The surface covered by this 63-residue minibinder spans neighbouring helices, an exposed strand edge and nearby loops of its target, tRNA pseudouridine synthase B from Chlamydia muridarum. All structures and binding effects described here are computed, not measured.

Target: MELATEPIEGVLLVDKPQGRTSFSLIRSLVRLIGVKKIGHAGTLDPFATGVMVMLIGRKFTRLSDIMLFEDKEYSAVAHLGTTTDTYDCDGKIVGRSKKVPTMEEVLECTSYFQGEIQQVPPMFSAKKVQGKKLYEYARQGLSIERSFATVRVDLRLIKYEYPRLHFVVKCSKGTYIRSIAHELGNMLGCGAYLEELRRLRSGNFSIDQCIDGNHLDEPGFDVFPHLRDANGLILQPTPVL

Starting binder: MWEILDEKEEEPFLSPGGEVVIVVMGDPKRAIKILRELIPYYKKIGNRHLLMLAKALLRRAQQ

Here is the predicted structure of the unmutated complex.
Amino acid sequence: MELATEPIEGVLLVDKPQGRTSFSLIRSLVRLIGVKKIGHAGTLDPFATGVMVMLIGRKFTRLSDIMLFEDKEYSAVAHLGTTTDTYDCDGKIVGRSKKVPTMEEVLECTSYFQGEIQQVPPMFSAKKVQGKKLYEYARQGLSIERSFATVRVDLRLIKYEYPRLHFVVKCSKGTYIRSIAHELGNMLGCGAYLEELRRLRSGNFSIDQCIDGNHLDEPGFDVFPHLRDANGLILQPTPVL
Amino acid sequence: MWEILDEKEEEPFLSPGGEVVIVVMGDPKRAIKILRELIPYYKKIGNRHLLMLAKALLRRAQQ
């Protein structure tokens, strides 16, 4: 039986498990269905979980940029009282505070993440730091790499139990949730890093439509019933046997 | 009480000229000067997000 000879084309929505690189999951899919190339609409860091949009076949892989630019929704947990150099749990600790913010302070500070805000990507801060930082104000070439991007955010508080601050954020392309966690910590006066991140939605694709990413490592797992069109509708019904 | 373990902490802010200004939290005297100049600007233009961030870092730098 040669299942790999059937044309397999569509969108496959996968819930990335924690700890896997996005590309290791893509390689599992390539191995599983025997195709030469899989596209995607945005990766997730190893510590993150949630929606990965896999694009199978030329008709679908050409949509990668359009789908990458769609808005996103994330569930996130900031860890208050500690800062890291990367702004997330994978970084080195660079600061600590014993201040425990009140619920009233948390509610006020989260209210500043509504609508348009300006961000500098965290990679620019970490990678562009030079030894004589006080003199960087005059560096013309670095200003291009440190420009602010305008993004749109809608942050909703879910739960606060110190040191954990759980929120959901809808955001436009190019938004860095690590930066939001870092800025929340600064506004609260205690510091924070991003401890957990889960992508709940990418454009019209939601986590409820995802298969468990661990299935891609099961020999003979059938992806065919799970293939969707560009709008998220199932392409082919499960065969009756 | 804030314990700094790495004095190279940088916080970027939008300046009135449209350039990025870097506030170095390990140099509190310089940080205070910059933040005191930025706060009136953010009040004037109505940038609530950067205003609150700048105020919070100013309080930190004065400790």
């Amino acid at each position: 039986m040669e299942l790999a000879t059937e044309p397999i084309e569509g969108v496959l929505l996968v819930d990335k498990p924690q700890g896997r690189t996005s590309f290791s999951l893509i390689r599992s899919l390539v191995r599983l269905i025997g195709v030469k190339k899989i596209g995607h609409a945005g990766t997730l860091d190893p510590f993150a979980t949630g929606v990965m949009v896999m694009l199978i076949g030329r008709k679908f892989t050409r949509l990668s940029d359009i789908m990458l630019f769609e808005d996103k929704e994330y569930s996130a947990v900031a860890h208050l009282g500690t800062t890291t150099d990367t702004y997330d749990c994978d970084g080195k600790i660079v600061g600590r505070s014993k201040k425990v913010p009140t619920m009233e302070e948390v509610l006020e500070c989260t209210s500043y993440f509504q609508g348009e805000i300006q961000q500098v990507p965290p990679m620019f801060s970490a990678k562009k730091v030079q030894g004589k930082k006080l003199y960087e104000y005059a560096r013309q070439g670095l200003s291009i790499e440190r420009s602010f991007a305008t993004v749109r955010v809608d942050l909703r508080l879910i739960k606060y139990e110190y040191p954990r601050l759980h929120f959901v954020v809808k955001c436009s392309k190019g938004t860095y949730i690590r930066s939001i966690a870092h800025e929340l910590g600064n506004m609260l006066g205690c510091g924070a890093y991003l401890e957990e991140l889960r992508r709940l939605r990418s454009g019209n694709f939601s986590i409820d439509q995802c298969i468990d990413g661990n299935h891609l490592d099961e020999p003979g797992f059938d992806v065919f019933p799970h293939l969707r069109d560009a709008n998220g509708l199932i392409l082919q019904p499960t065969p009756v046997l | 009480m804030w314990e700094i373990l790495d004095e190279k902490e940088e916080e970027p802010f939008l300046s009135p000229g449209g350039e990025v200004v870097i506030v170095v939290m390990g140099d509190p005297k310089r940080a205070i000067k910059i933040l005191r100049e930025l706060i009136p600007y953010y009040k004037k233009i109505g940038n609530r997000h950067l205003l609150m961030l700048a105020k919070a870092l100013l309080r930190r730098a004065q400790q």

The binder's opening loop pairs with the backbone of target Val94 and Arg96, its strands lie against Val120 and Phe148, and its second helix covers Tyr112, Glu183 and Met187. Each mutant is made from, and compared with, the incumbent, the best design so far.

If we change histidine 49 to arginine and methionine 52 to phenylalanine, should the binder improve?

Prediction: Yes, and this mutant becomes the incumbent. In the second helix, Arg49 turns a hydrogen bond with target Glu183 into a salt bridge and reaches the Gln118 backbone. Phe52 keeps methionine's contacts with target Tyr112 and Met187 and adds Glu108 and Cys109. Charge pairing and broader packing may both contribute.

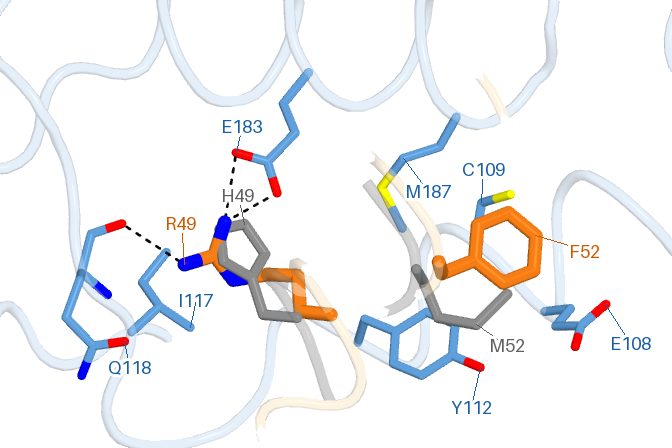
Histidine 49 to arginine and methionine 52 to phenylalanine near target Tyr112, Glu183 and Met187, with old side chains gray, new ones orange and target residues blue. These views use one predicted model apiece and draw its polar contacts as dashes; the description keeps to bonds found in a majority of the models.

Good or bad for binding: arginine 49 to histidine with leucine 57 to histidine?

Prediction: Very bad. His49 gives up the salt bridge to target Glu183 and the bond to Gln118. His57 adds a hydrogen bond to target Asn186, apparently too little compensation, though it could carry a cost of its own.

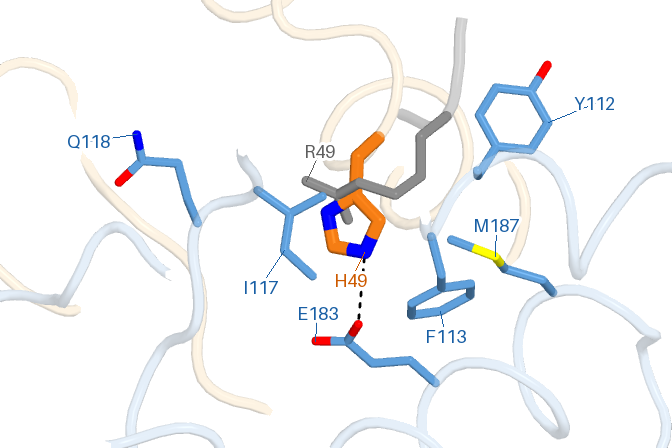
Arginine 49 to histidine, with target Tyr112, Gln118 and Glu183.

After changing leucine 53 to threonine and arginine 60 to glutamine, how well does the binder bind?

Prediction: Probably far less well, with no reliable placement on the target. Leu53 rests against target Glu183, Asn186 and Met187, whereas Arg60 only grazes Asn186. The smaller, more polar threonine is therefore the likelier culprit.

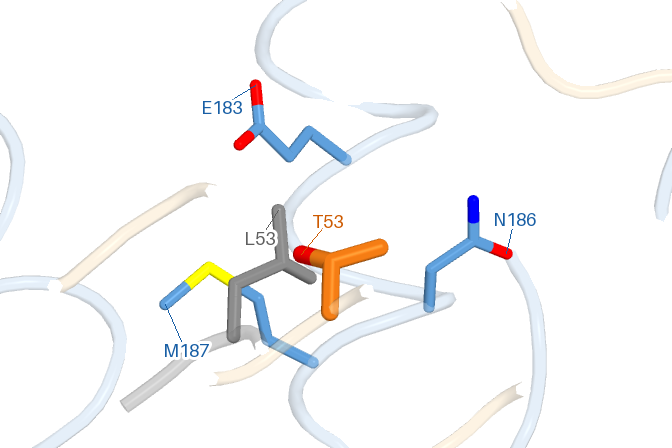
Leucine 53 to threonine, with target Glu183, Asn186 and Met187.

Should we expect improvement from leucine 14 to isoleucine and arginine 49 to tyrosine?

Prediction: No, expect a steep decline and an uncertain binding position. In the incumbent's first strand, Leu14 lies against target Gln118 and Phe148. Isoleucine branches closer to the backbone and may fit differently, while tyrosine cannot supply arginine's positive charge opposite target Glu183.

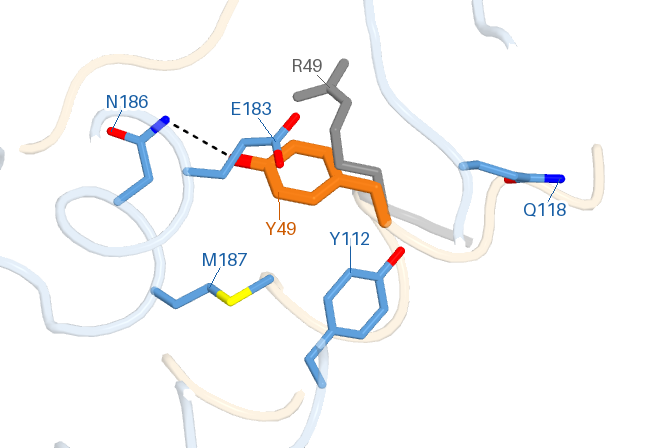
Arginine 49 to tyrosine near target Tyr112 and Glu183, with the old binder laid onto the new pose.

Do tryptophan 2 to phenylalanine and arginine 49 to tyrosine help or harm binding?

Prediction: They harm it greatly, leaving no trustworthy arrangement. Binder Trp2 nestles against target Thr83, Ser97 and Gly189 through Gly191. A smaller ring may cover that patch less well, and the salt bridge at binder position 49 is again impossible.

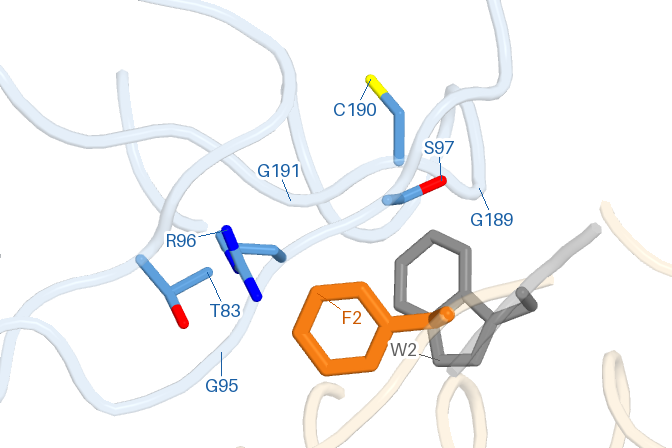
Tryptophan 2 to phenylalanine, with target Thr83, Ser97 and Cys190.

How does binding fare after leucine 5 to valine and leucine 14 to isoleucine?

Prediction: Probably much worse, and the mutant cannot be placed with confidence. Binder Leu5 meets target Val94 through both backbone and side chain, and Leu14 meets Phe148. Both replacements remain hydrophobic, which suggests that reach or shape matters at one site or both.

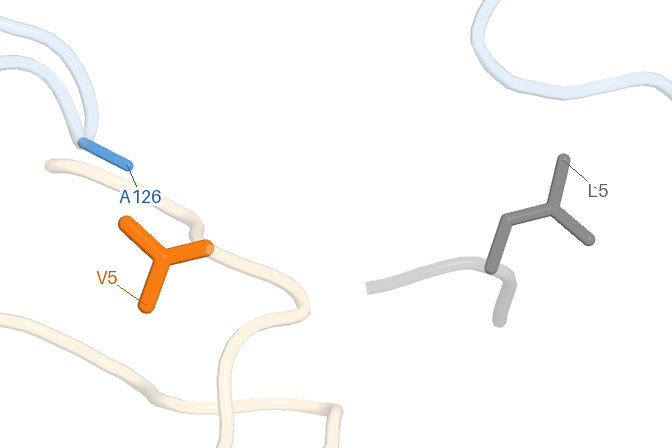
Leucine 5 to valine near target Ala126, with the old binder superimposed on the new pose.

Would leucine 5 to serine and alanine 56 to histidine make a better binder?

Prediction: No, a far poorer one with no settled position. Serine removes most of the hydrophobic side chain beside target Val94. Histidine may crowd target Met187, where the incumbent's helix presents only a methyl group.

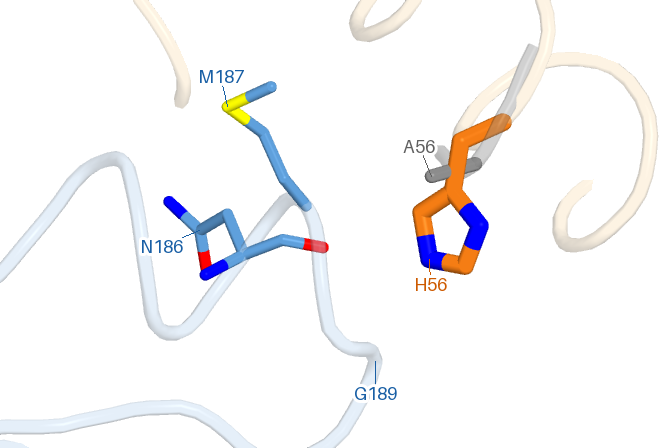
Alanine 56 to histidine, with target Asn186, Met187 and Gly189.

Good or bad for binding: glycine 18 to valine with phenylalanine 52 to asparagine?

Prediction: Very bad, and the bound arrangement is unclear. Small, polar asparagine is unlikely to match the ring's packing against target Tyr112 and Met187. Binder Gly18 only brushes target Phe148, but valine could strain the backbone there.

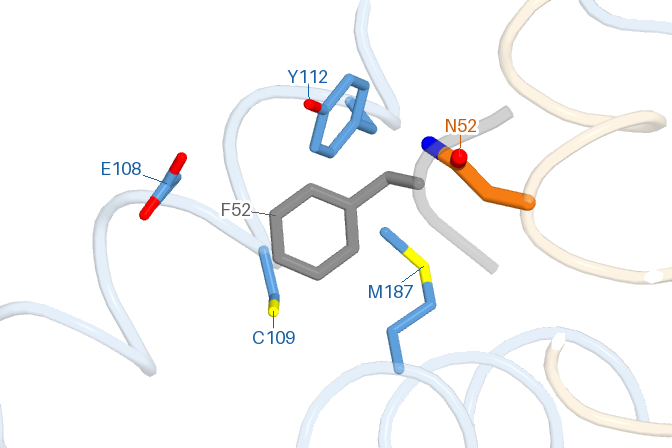
Phenylalanine 52 to asparagine, with target Glu108, Cys109, Tyr112 and Met187.

After glutamate 19 to lysine and arginine 49 to tyrosine, how well does the binder hold?

Prediction: Probably less well. On the second strand, Lys19 turns a like-charge encounter with target Glu145 into a salt bridge. Tyr49 still lies against target Tyr112, Phe113 and Ile117 but loses the polar links to Glu183 and Gln118, which seems to outweigh that gain.

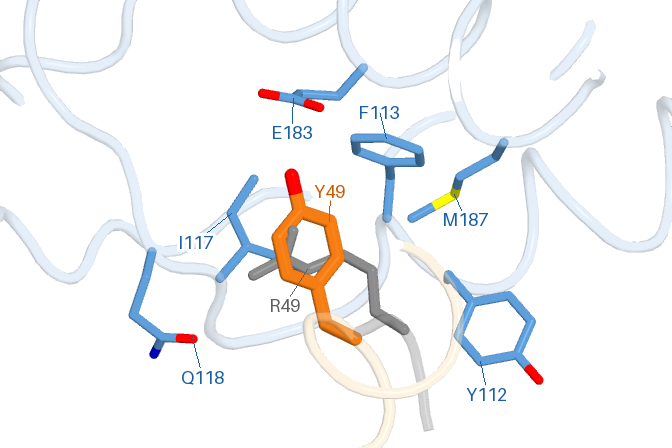
Arginine 49 to tyrosine, with target Tyr112, Ile117 and Glu183.

If we change tryptophan 2 to tyrosine and glutamate 9 to tyrosine, should the binder improve?

Prediction: Yes, greatly, and both replacements join the incumbent. Tyr2 trades tryptophan's contacts with target Gly189 and Gly191 for Gly95 and Arg96, and hydrogen-bonds to Thr83. Where Glu9 hardly reaches the target, Tyr9 lies against its Asp85, Val94 and His182. Either ring, or both, may anchor the opening loop more firmly.

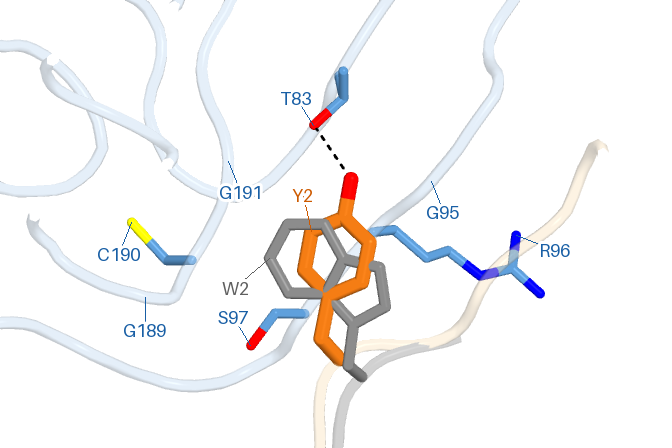
Tryptophan 2 to tyrosine, with target Thr83, Gly95, Arg96 and Cys190.

Is tyrosine 9 to glutamate, paired with arginine 49 to tyrosine, good or bad for binding?

Prediction: Very bad, with no dependable docking position. The mutant lacks both the ring against target Val94 and His182 and the positive charge facing Glu183, so loop and helix plausibly loosen together.

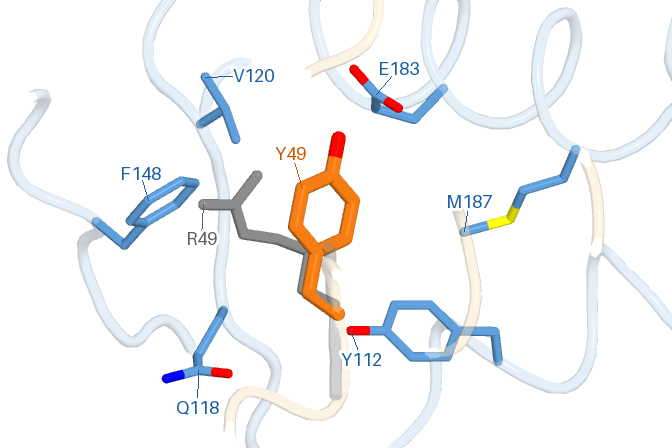
Arginine 49 to tyrosine near target Tyr112, Gln118 and Glu183, with the old binder overlaid on the new pose.

How well does the binder bind after leucine 5 to tryptophan and isoleucine 22 to tryptophan?

Prediction: Probably far less well. The binder shifts: Trp5 sits against target Thr83, Cys190 and Gly191 without leucine's backbone bond to Val94, and binder Tyr2 loses its bond to Thr83. Position 22, previously without a steady partner, reaches target Ser125 and Lys128, but the added bulk seems to disrupt more than it provides.

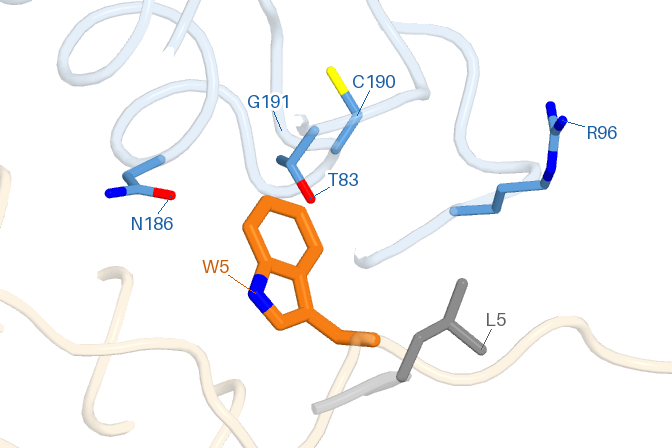
Leucine 5 to tryptophan near target Thr83, Cys190 and Gly191, with the old binder laid onto the new pose.

Should proline 12 to aspartate and arginine 49 to tyrosine improve the binder?

Prediction: No, expect a large decline and no well-defined complex. Charged aspartate seems a poor substitute for proline against hydrophobic target Val120, but its effect cannot be separated from the loss of binder Arg49.

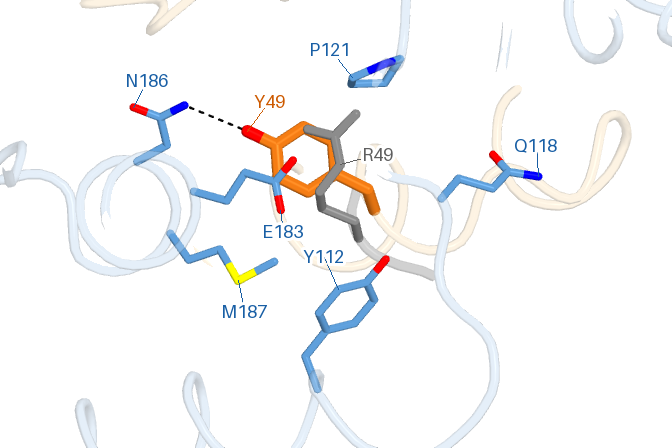
Arginine 49 to tyrosine near target Tyr112, Glu183 and Met187, with the old binder superimposed on the new pose.

Good or bad for binding: methionine 1 to glutamine with isoleucine 22 to aspartate?

Prediction: Slightly good, so this mutant becomes the incumbent. Asp22 forms a salt bridge with target Arg146 where isoleucine has no lasting contact. Gln1, like methionine, merely skims target Arg96 through Lys98. The new charge pair is the likelier explanation, although it is not tested alone.

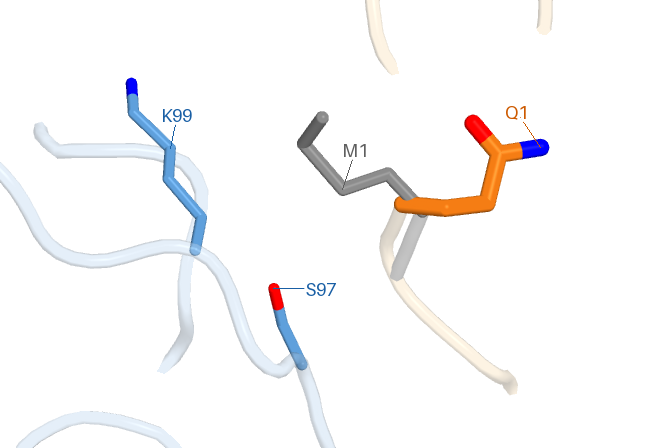
Methionine 1 to glutamine, with target Ser97 and Lys99.

After isoleucine 4 to leucine and glutamate 11 to isoleucine, how does binding compare?

Prediction: Probably about the same, and the incumbent stays. Either residue at position 4 only grazes target Val94. Ile11 loses glutamate's hydrogen bonds to target His182 and Asn186, while binder Tyr9 gains one to Asn186. The lost bonds appear dispensable or replaceable.

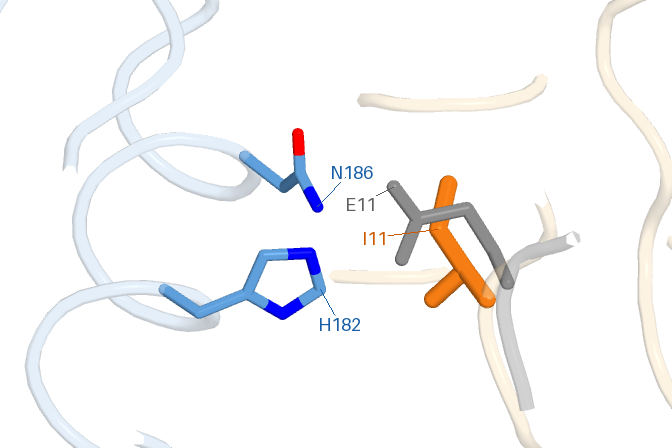
Glutamate 11 to isoleucine, with target His182 and Asn186.

Would we expect a gain from leucine 5 to isoleucine and valine 20 to isoleucine?

Prediction: No, expect no meaningful change, and neither is kept. Ile5 preserves leucine's backbone bond and packing along target Val94 through Arg96. Ile20 retains valine's contacts with target Val120, Arg146 and Ser147 and adds Phe148, without evident benefit.

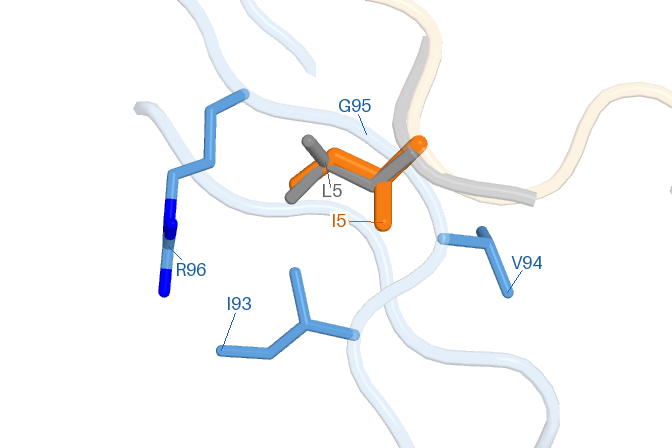
Leucine 5 to isoleucine, with target Val94, Gly95 and Arg96.

Do glutamate 19 to isoleucine and valine 20 to isoleucine help or harm binding?

Prediction: They harm it severely, and the binder's placement becomes uncertain. Ile20 is tolerated in the previous mutant, so suspicion falls on Ile19 or the combination. The contacts do not explain this, since removing binder Glu19 should ease repulsion from target Glu145.

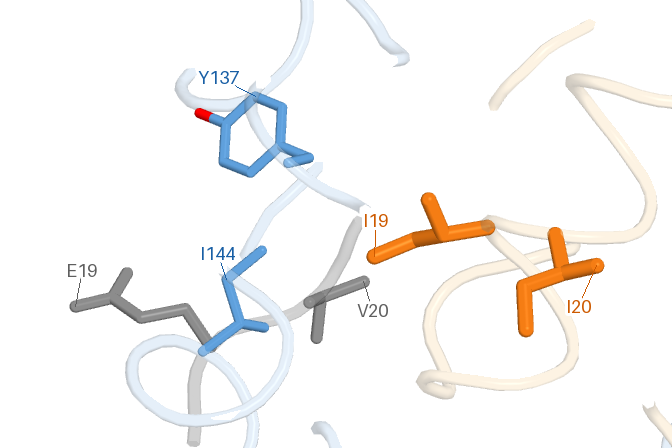
Glutamate 19 to isoleucine and valine 20 to isoleucine near target Tyr137 and Ile144, with the old binder overlaid on the new pose.

The best design overall carries Gln1, Tyr2, Tyr9, Asp22, Arg49 and Phe52. It is predicted to bind far better than the starting binder, with a confidently modelled interface.

Final binder: QYEILDEKYEEPFLSPGGEVVDVVMGDPKRAIKILRELIPYYKKIGNRRLLFLAKALLRRAQQ

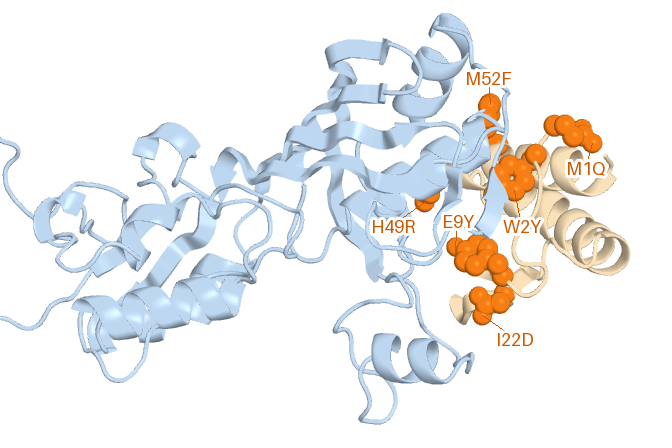
The whole final complex, with the target pale blue, the binder pale orange and side chains that differ from the start as orange spheres.

In the binder's opening loop, the predictions favor tyrosines at positions 2 and 9, introduced together, facing target Thr83 and His182 respectively. Between them, leucine or isoleucine at position 5 preserves backbone pairing with target Val94. On the second helix they favor Arg49 opposite target Glu183 and Gln118, Phe52 against Tyr112, and Leu53 and a small Ala56 against Met187. The strands offer hydrophobic Pro12, Leu14 and Val20 to the patch around target Val120 and Phe148, and an acid at position 22 may add a little by pairing with target Arg146.

The predictions disfavor every mutant that gives up Arg49, as well as those with small polar residues at binder positions 52 or 53, a smaller or much bulkier residue at 5, or isoleucine at 14 or 19. Because the replacements come in pairs, each individual warning is an inference.